A methionine on one of the target's helices lies at the heart of the binding site, with leucine and valine surfaces nearby and histidines toward the edges. The target is a bacterial alkyl sulfatase C-terminal domain-containing protein, and variants of a 72-residue, three-helix minibinder were ranked against it. All structures and changes in binding described here were computed, and none was checked by experiment.

Target sequence: MTTSTTVRFLSDAYLTEFGQLAAQEQSPIPHVNVRLQFHATDTPEGPVDYHLLIEEGVVVEAGRGLLASPDLAITASYGDLVAFQAGGLHAATAFVTGQFAVTGDKAKLLELMVVLQSGQYHRLTAGLWARTTS

Starting binder: ETKEERFKRTFEEFLKLLGLKNEKEYREFFRKKFRKVMKEKGENDEDKIRDYADKMFRIFMRDYKKNIYAEN

## Trial 1

Once phenylalanine 60 to threonine and asparagine 67 to histidine were introduced, the binder was predicted to bind far more loosely than the starting design. Phe60 had rested on target Met113, and Asn67 had hydrogen-bonded to target His90, Gln117 and His122. The variant could not be placed reliably, so its contacts were unknown.

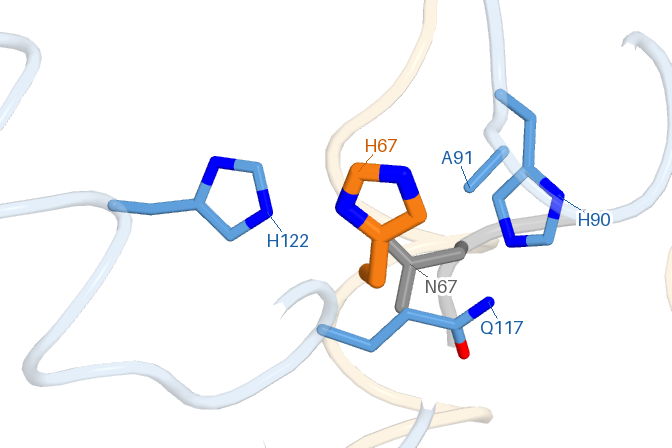
Asparagine 67 to histidine near target His90, Gln117 and His122, with the old side chain gray, the new one orange and target residues blue. In every panel, a dashed line is a polar contact in that particular model; the description keeps to bonds found in a majority of the models.

## Trial 2

With lysine 33 to arginine and phenylalanine 60 to leucine, the binder was expected to bind much less tightly. Arg33 kept the salt bridge to target Glu111, and Leu60 still met target Met113. However, binder Met56 lost target Ile29 and Val114, and binder Phe34 lost target Leu110, which may have outweighed the new packing elsewhere.

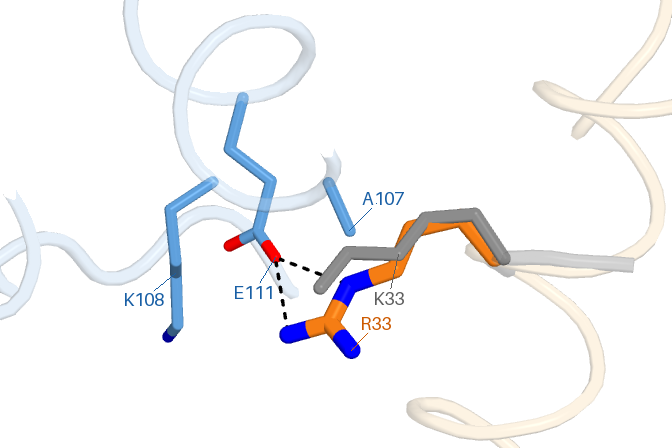
Lysine 33 to arginine beside target Ala107, Lys108 and Glu111.

## Trial 3

The predicted outcome for glutamate 13 to phenylalanine and phenylalanine 34 to tyrosine was a large loss. Glu13 had touched target Val96, while Phe34 lay against target His31, Val32 and Leu110. No dependable model of the complex emerged, leaving the cause unclear.

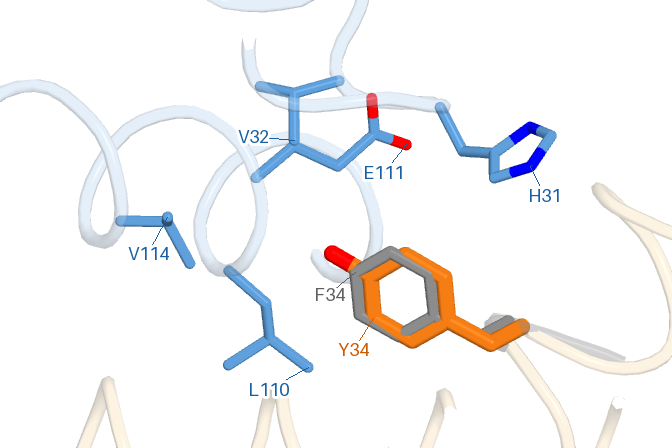
Phenylalanine 34 to tyrosine near target His31, Val32 and Leu110.

## Trial 4

Modelled binding after phenylalanine 30 to tryptophan and tyrosine 64 to phenylalanine was stronger, and both edits were carried forward. The larger Trp30 reached target Val114 as well as Leu110. Phe64, lacking the hydroxyl, kept target Ala92 and Met113 and added Gln117. Either extension could have helped, although binder Phe34 lost some packing.

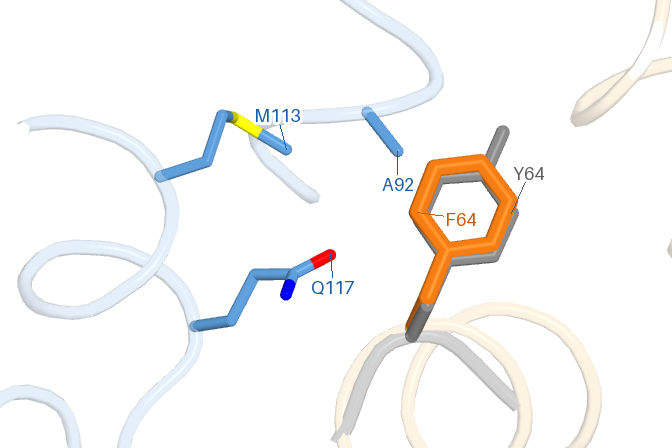
Tyrosine 64 to phenylalanine among target Ala92, Met113 and Gln117.

## Trial 5

For leucine 17 to isoleucine and aspartate 63 to leucine, computed affinity was far lower than for the best design so far. Ile17 kept target Phe95 but exchanged Val102 for Val96. Leu63 still touched target Gln117, but the backbone hydrogen bond from binder Phe60 to that glutamine disappeared, a possible cause of the decline.

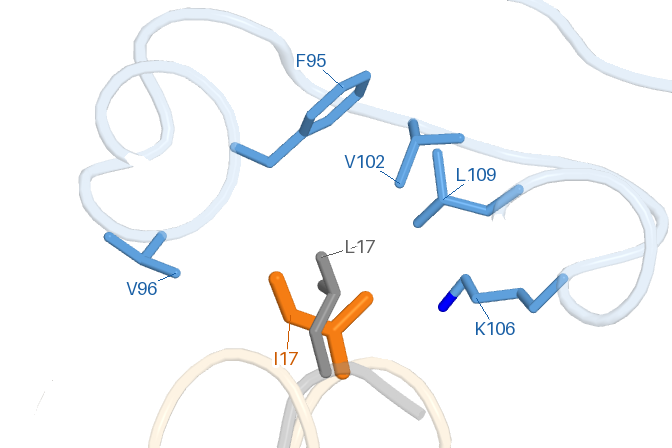
Leucine 17 to isoleucine near target Phe95, Val96 and Val102.

## Trial 6

Once aspartate 63 to glutamine and isoleucine 68 to valine were made, the binder was predicted to hold the target more loosely. Gln63 stayed against target Gln117, while Val68 gave up a faint contact with target Ala92 and Thr93. Binder Phe60 again lost its hydrogen bond and binder Met56 left target Ile29, suggesting a less well seated third helix.

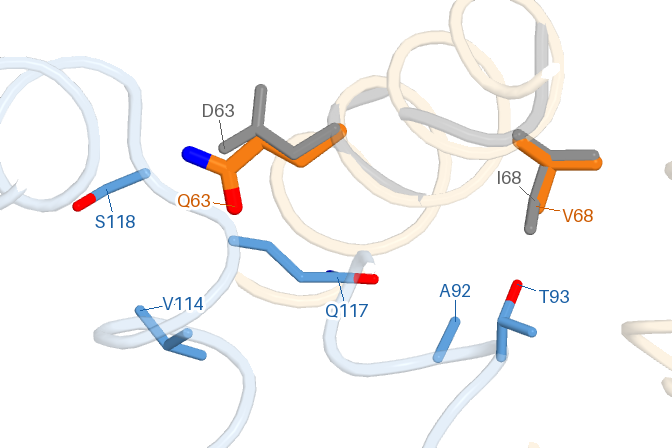
Aspartate 63 to glutamine and isoleucine 68 to valine, with target Ala92, Thr93 and Gln117.

## Trial 7

With phenylalanine 29 to tryptophan and glutamate 71 to asparagine, the binder was expected to bind less tightly. Trp29 covered the same target residues, Ala107 and Leu110, despite its extra bulk. The shorter Asn71 kept target His90 but lost the hydrogen bond to Thr93. Either edit could have been responsible.

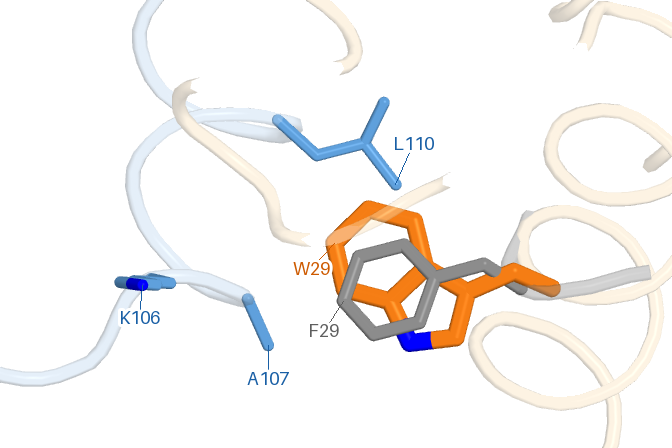
Phenylalanine 29 to tryptophan beside target Lys106, Ala107 and Leu110.

## Trial 8

The computed result of leucine 17 to valine and alanine 70 to serine was essentially no change, and neither was kept. Val17 only grazed target Phe95 and Val102, where leucine had packed, whereas Ser70 gained a hydrogen bond to target His90. The effects may have cancelled.

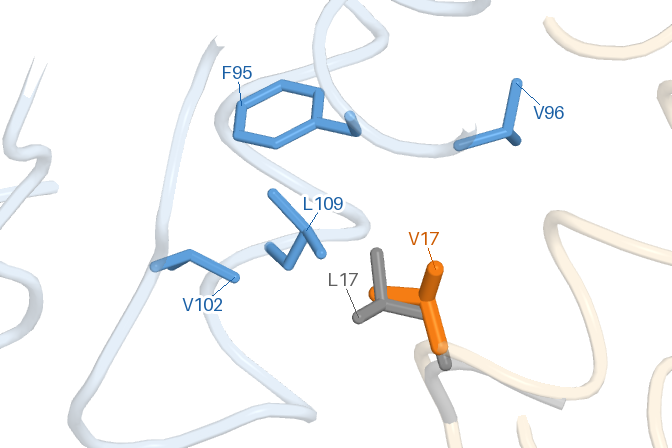
Leucine 17 to valine near target Phe95, Val96 and Val102.

## Trial 9

Predicted binding after phenylalanine 64 to tyrosine and asparagine 67 to glutamate was much weaker. Tyr64 retained target Ala92 but lost Met113 and Gln117. Glu67 gained a backbone hydrogen bond to target His90 but lost those to target His122 and the Gln117 backbone. Unlike an amide, a carboxylate cannot donate a hydrogen bond, which plausibly contributed.

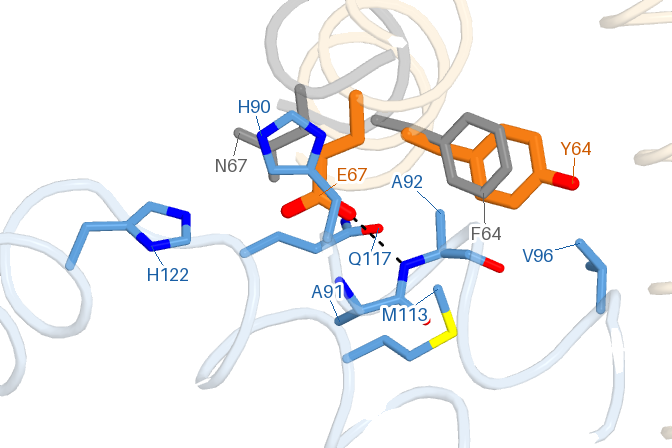
Asparagine 67 to glutamate and phenylalanine 64 to tyrosine, with target His90, Ala92, Met113, Gln117 and His122.

## Trial 10

For asparagine 67 to tyrosine and glutamate 71 to aspartate, modelled affinity was far lower. Tyr67 lay against target His90 and His122 without bonding to the Gln117 backbone, and Asp71 no longer reached target Thr93. Binder Phe64 also left target Met113, so the disturbance apparently extended to the nonpolar packing.

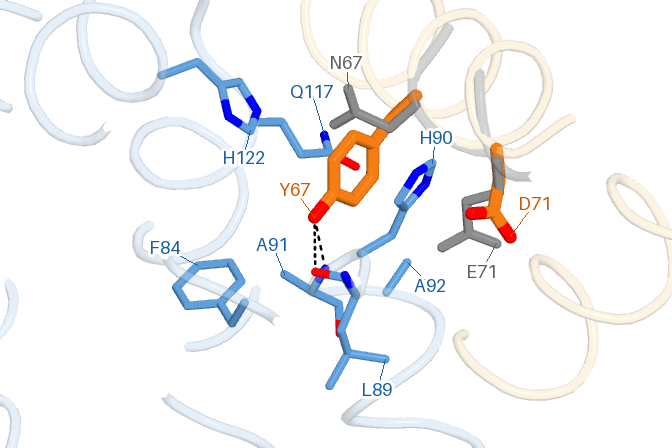
Asparagine 67 to tyrosine and glutamate 71 to aspartate near target His90, Gln117 and His122.

## Trial 11

Once tyrosine 26 to lysine and glutamate 71 to phenylalanine were introduced, the binder was predicted to bind far more loosely. Lys26 gave up the contact with target Leu110, and Phe71 met target His90 but could not hydrogen-bond to Thr93. A new charge near a nonpolar patch may have been costly, though the edits were not separated.

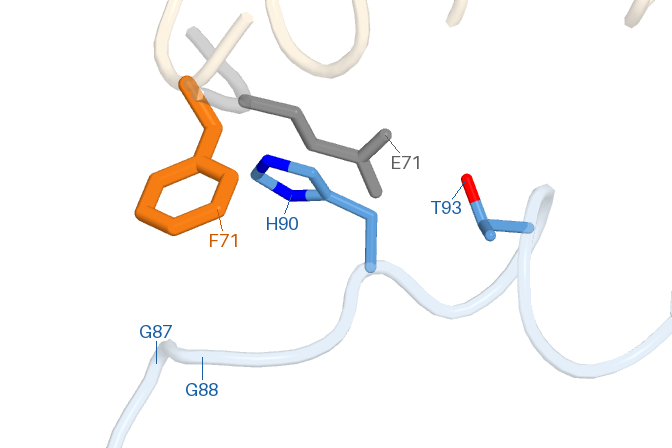
Glutamate 71 to phenylalanine beside target His90 and Thr93.

## Trial 12

With tryptophan 30 to phenylalanine and phenylalanine 64 to alanine, the binder was expected to bind much less tightly. Phe30 kept target Leu110 but lost Val114. Ala64 merely brushed target Gln117 and no longer reached Ala92 or Met113, probably leaving a gap where the ring had been.

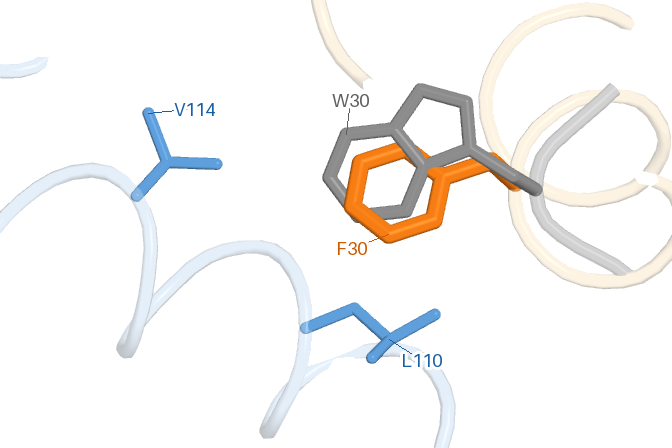
Tryptophan 30 to phenylalanine near target Leu110 and Val114.

## Trial 13

The predicted outcome for tryptophan 30 to phenylalanine and lysine 33 to histidine was a gain, and both edits were retained. His33 replaced the salt bridge to target Glu111 with a hydrogen bond, touched target Leu110 and, being mostly neutral, probably eased repulsion from target Lys108. Phe30 again lost target Val114, so its presence in this variant pointed to Ala64 as the main liability in the previous trial.

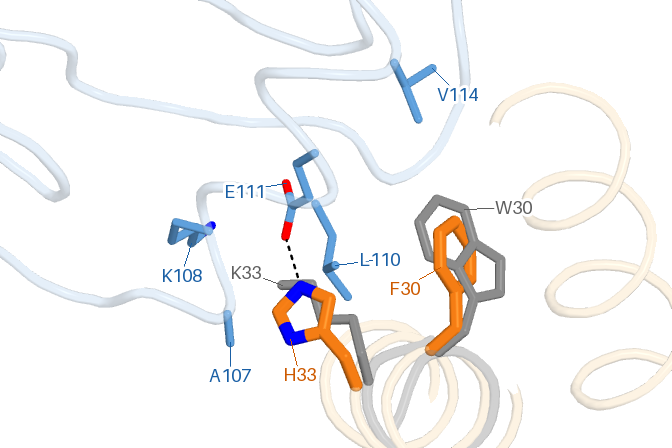
Lysine 33 to histidine and tryptophan 30 to phenylalanine, with target Lys108, Leu110, Glu111 and Val114.

## Trial 14

Computed binding after histidine 33 to tryptophan and lysine 41 to glutamate was about the same, and the edits were set aside. Trp33 preserved the hydrogen bond to target Glu111. Glu41 turned a salt bridge with target Glu56 into a like-charge pairing, perhaps offset by new hydrogen bonds to target His31 and Asn33.

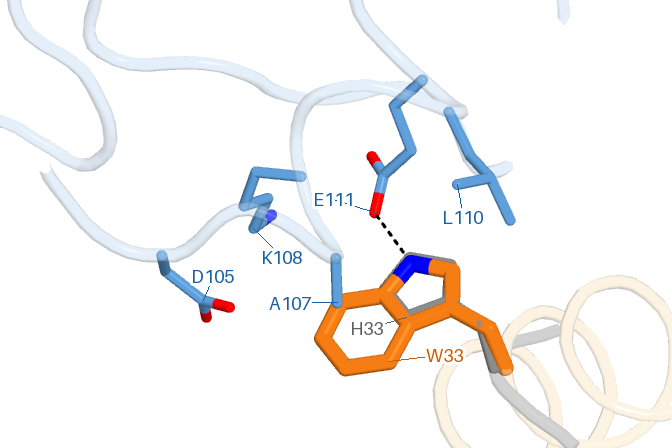
Histidine 33 to tryptophan among target Ala107, Lys108, Leu110 and Glu111.

## Trial 15

For phenylalanine 30 to leucine and phenylalanine 60 to isoleucine, predicted affinity roughly matched that of the best design so far, which was retained. Leu30 still met target Leu110. Ile60 moved from target Met113 to Leu110 and Val114 while keeping its backbone hydrogen bond, so neither ring seemed indispensable in this combination.

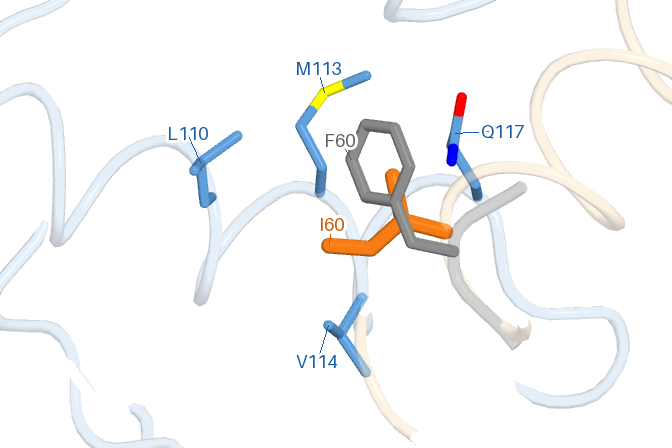
Phenylalanine 60 to isoleucine near target Leu110, Met113, Val114 and Gln117.

## Trial 16

Once leucine 18 to phenylalanine and glutamate 71 to histidine were made, the binder was predicted to bind much as before, and neither was adopted. Phe18 extended from target Lys106 onto Leu109 and Leu110. His71 touched target Gly88 and His90 but lost the Thr93 hydrogen bond. The added packing may have balanced losses here and elsewhere.

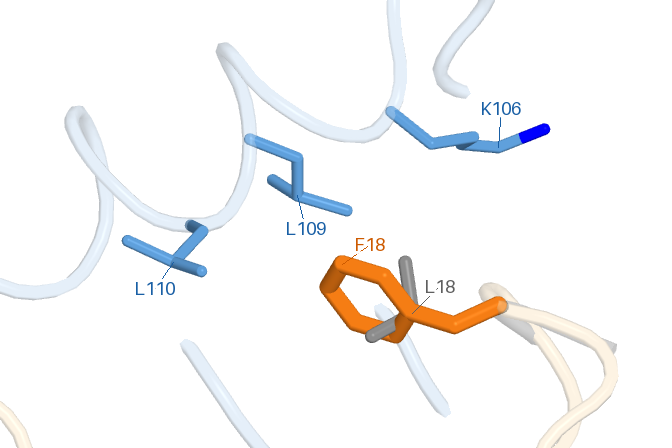
Leucine 18 to phenylalanine beside target Lys106, Leu109 and Leu110.

## Trial 17

With phenylalanine 29 to isoleucine and valine 37 to phenylalanine, the binder was expected to bind far less tightly. Phe37 settled against target His31, but Ile29 lost steady contact with target Ala107 and Leu110. The shorter, branched side chain probably lacked the reach for that surface.

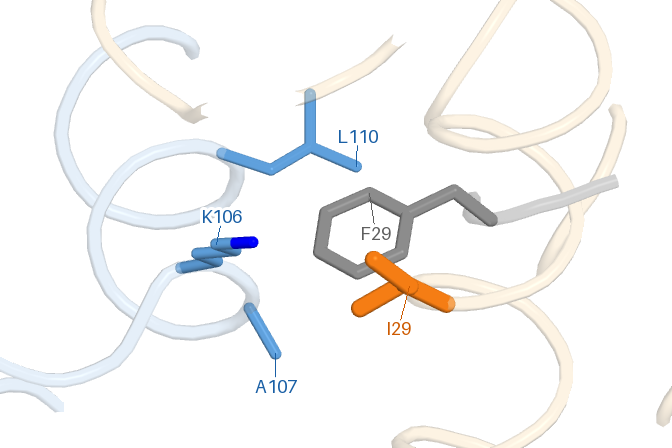
Phenylalanine 29 to isoleucine near target Lys106, Ala107 and Leu110.

## Trial 18

The modelled outcome for tyrosine 26 to leucine and phenylalanine 29 to methionine was a gain, and both were carried forward. Leu26 only skimmed target Leu110, where tyrosine had packed, while Met29 kept target Ala107 and Leu110 and added Lys106. A long, flexible side chain may follow this helix better than a ring, although its contribution was not isolated.

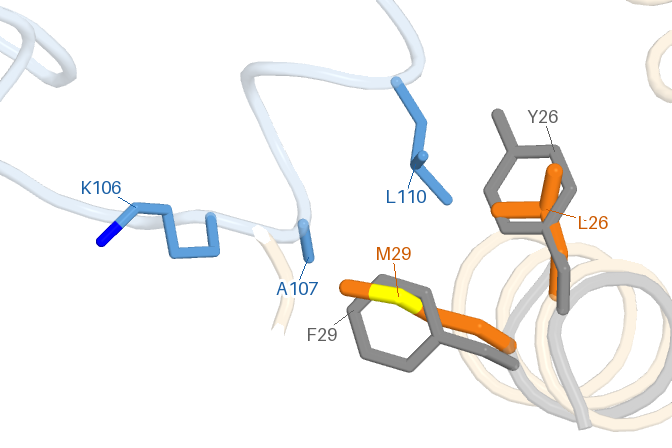
Phenylalanine 29 to methionine and tyrosine 26 to leucine, with target Lys106, Ala107 and Leu110.

## Trial 19

Predicted binding after glutamate 13 to leucine and aspartate 63 to histidine was about the same, so neither was kept. Leu13 touched target Val96 as glutamate had. His63 added target Ser118 to its Gln117 contact, perhaps compensating for binder Phe64 leaving target Met113.

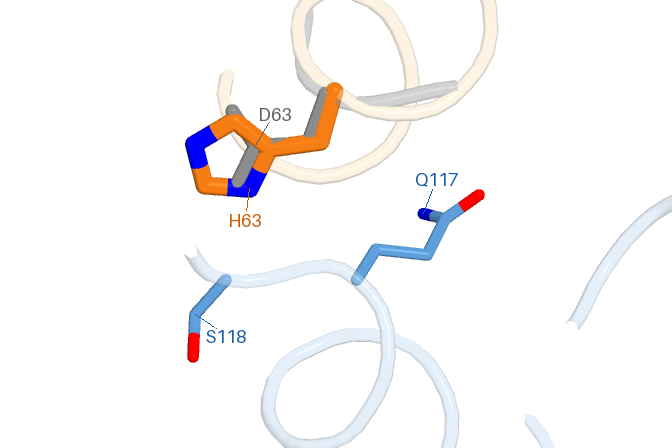
Aspartate 63 to histidine beside target Gln117 and Ser118.

## What the target favored

The best design overall came from trial 18 and was predicted to bind far better than the start. It combined tyrosine 26 to leucine, phenylalanine 29 to methionine, lysine 33 to histidine and tyrosine 64 to phenylalanine.

Final binder: ETKEERFKRTFEEFLKLLGLKNEKELREMFRKHFRKVMKEKGENDEDKIRDYADKMFRIFMRDFKKNIYAEN

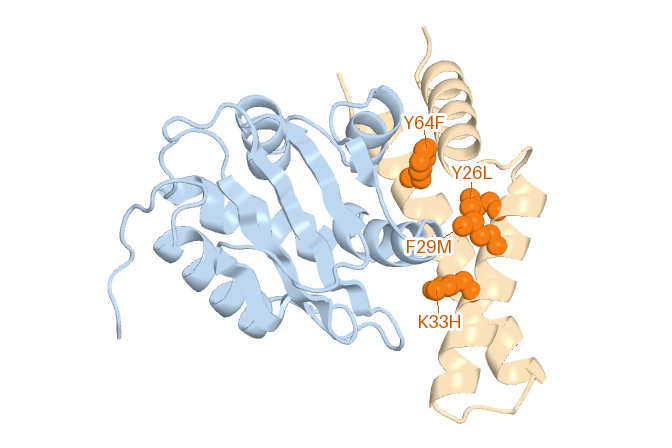
The final complex, with the target pale blue, the binder pale orange and side chains that differ from the start as orange spheres.

The predictions favored nonpolar cover for the target from Lys106 to Met113, supplied by binder Phe14, Leu18, Met29, Phe30, Phe60 and Phe64. The best combination had a long, flexible side chain at position 29, a nonpolar ring at 64 and a largely neutral partner for target Glu111 at 33. Positions 30 and 60 could accept other hydrophobic residues, though not in every pairing.

Around this core, the favored models kept binder Asn67 bonded to the target Gln117 backbone and the binder Phe60 backbone bonded to that same glutamine. Binder Tyr52 met target Pro30 and His31 but was never varied. The links from binder Lys41 to target Glu56 and from binder Glu71 to target Thr93 appeared replaceable when other contacts formed.

The predictions argued against replacing Asn67, and against alanine at 64, isoleucine at 29, lysine at 26, and leucine or glutamine at 63. Because every trial paired two edits, each of these preferences remains an inference.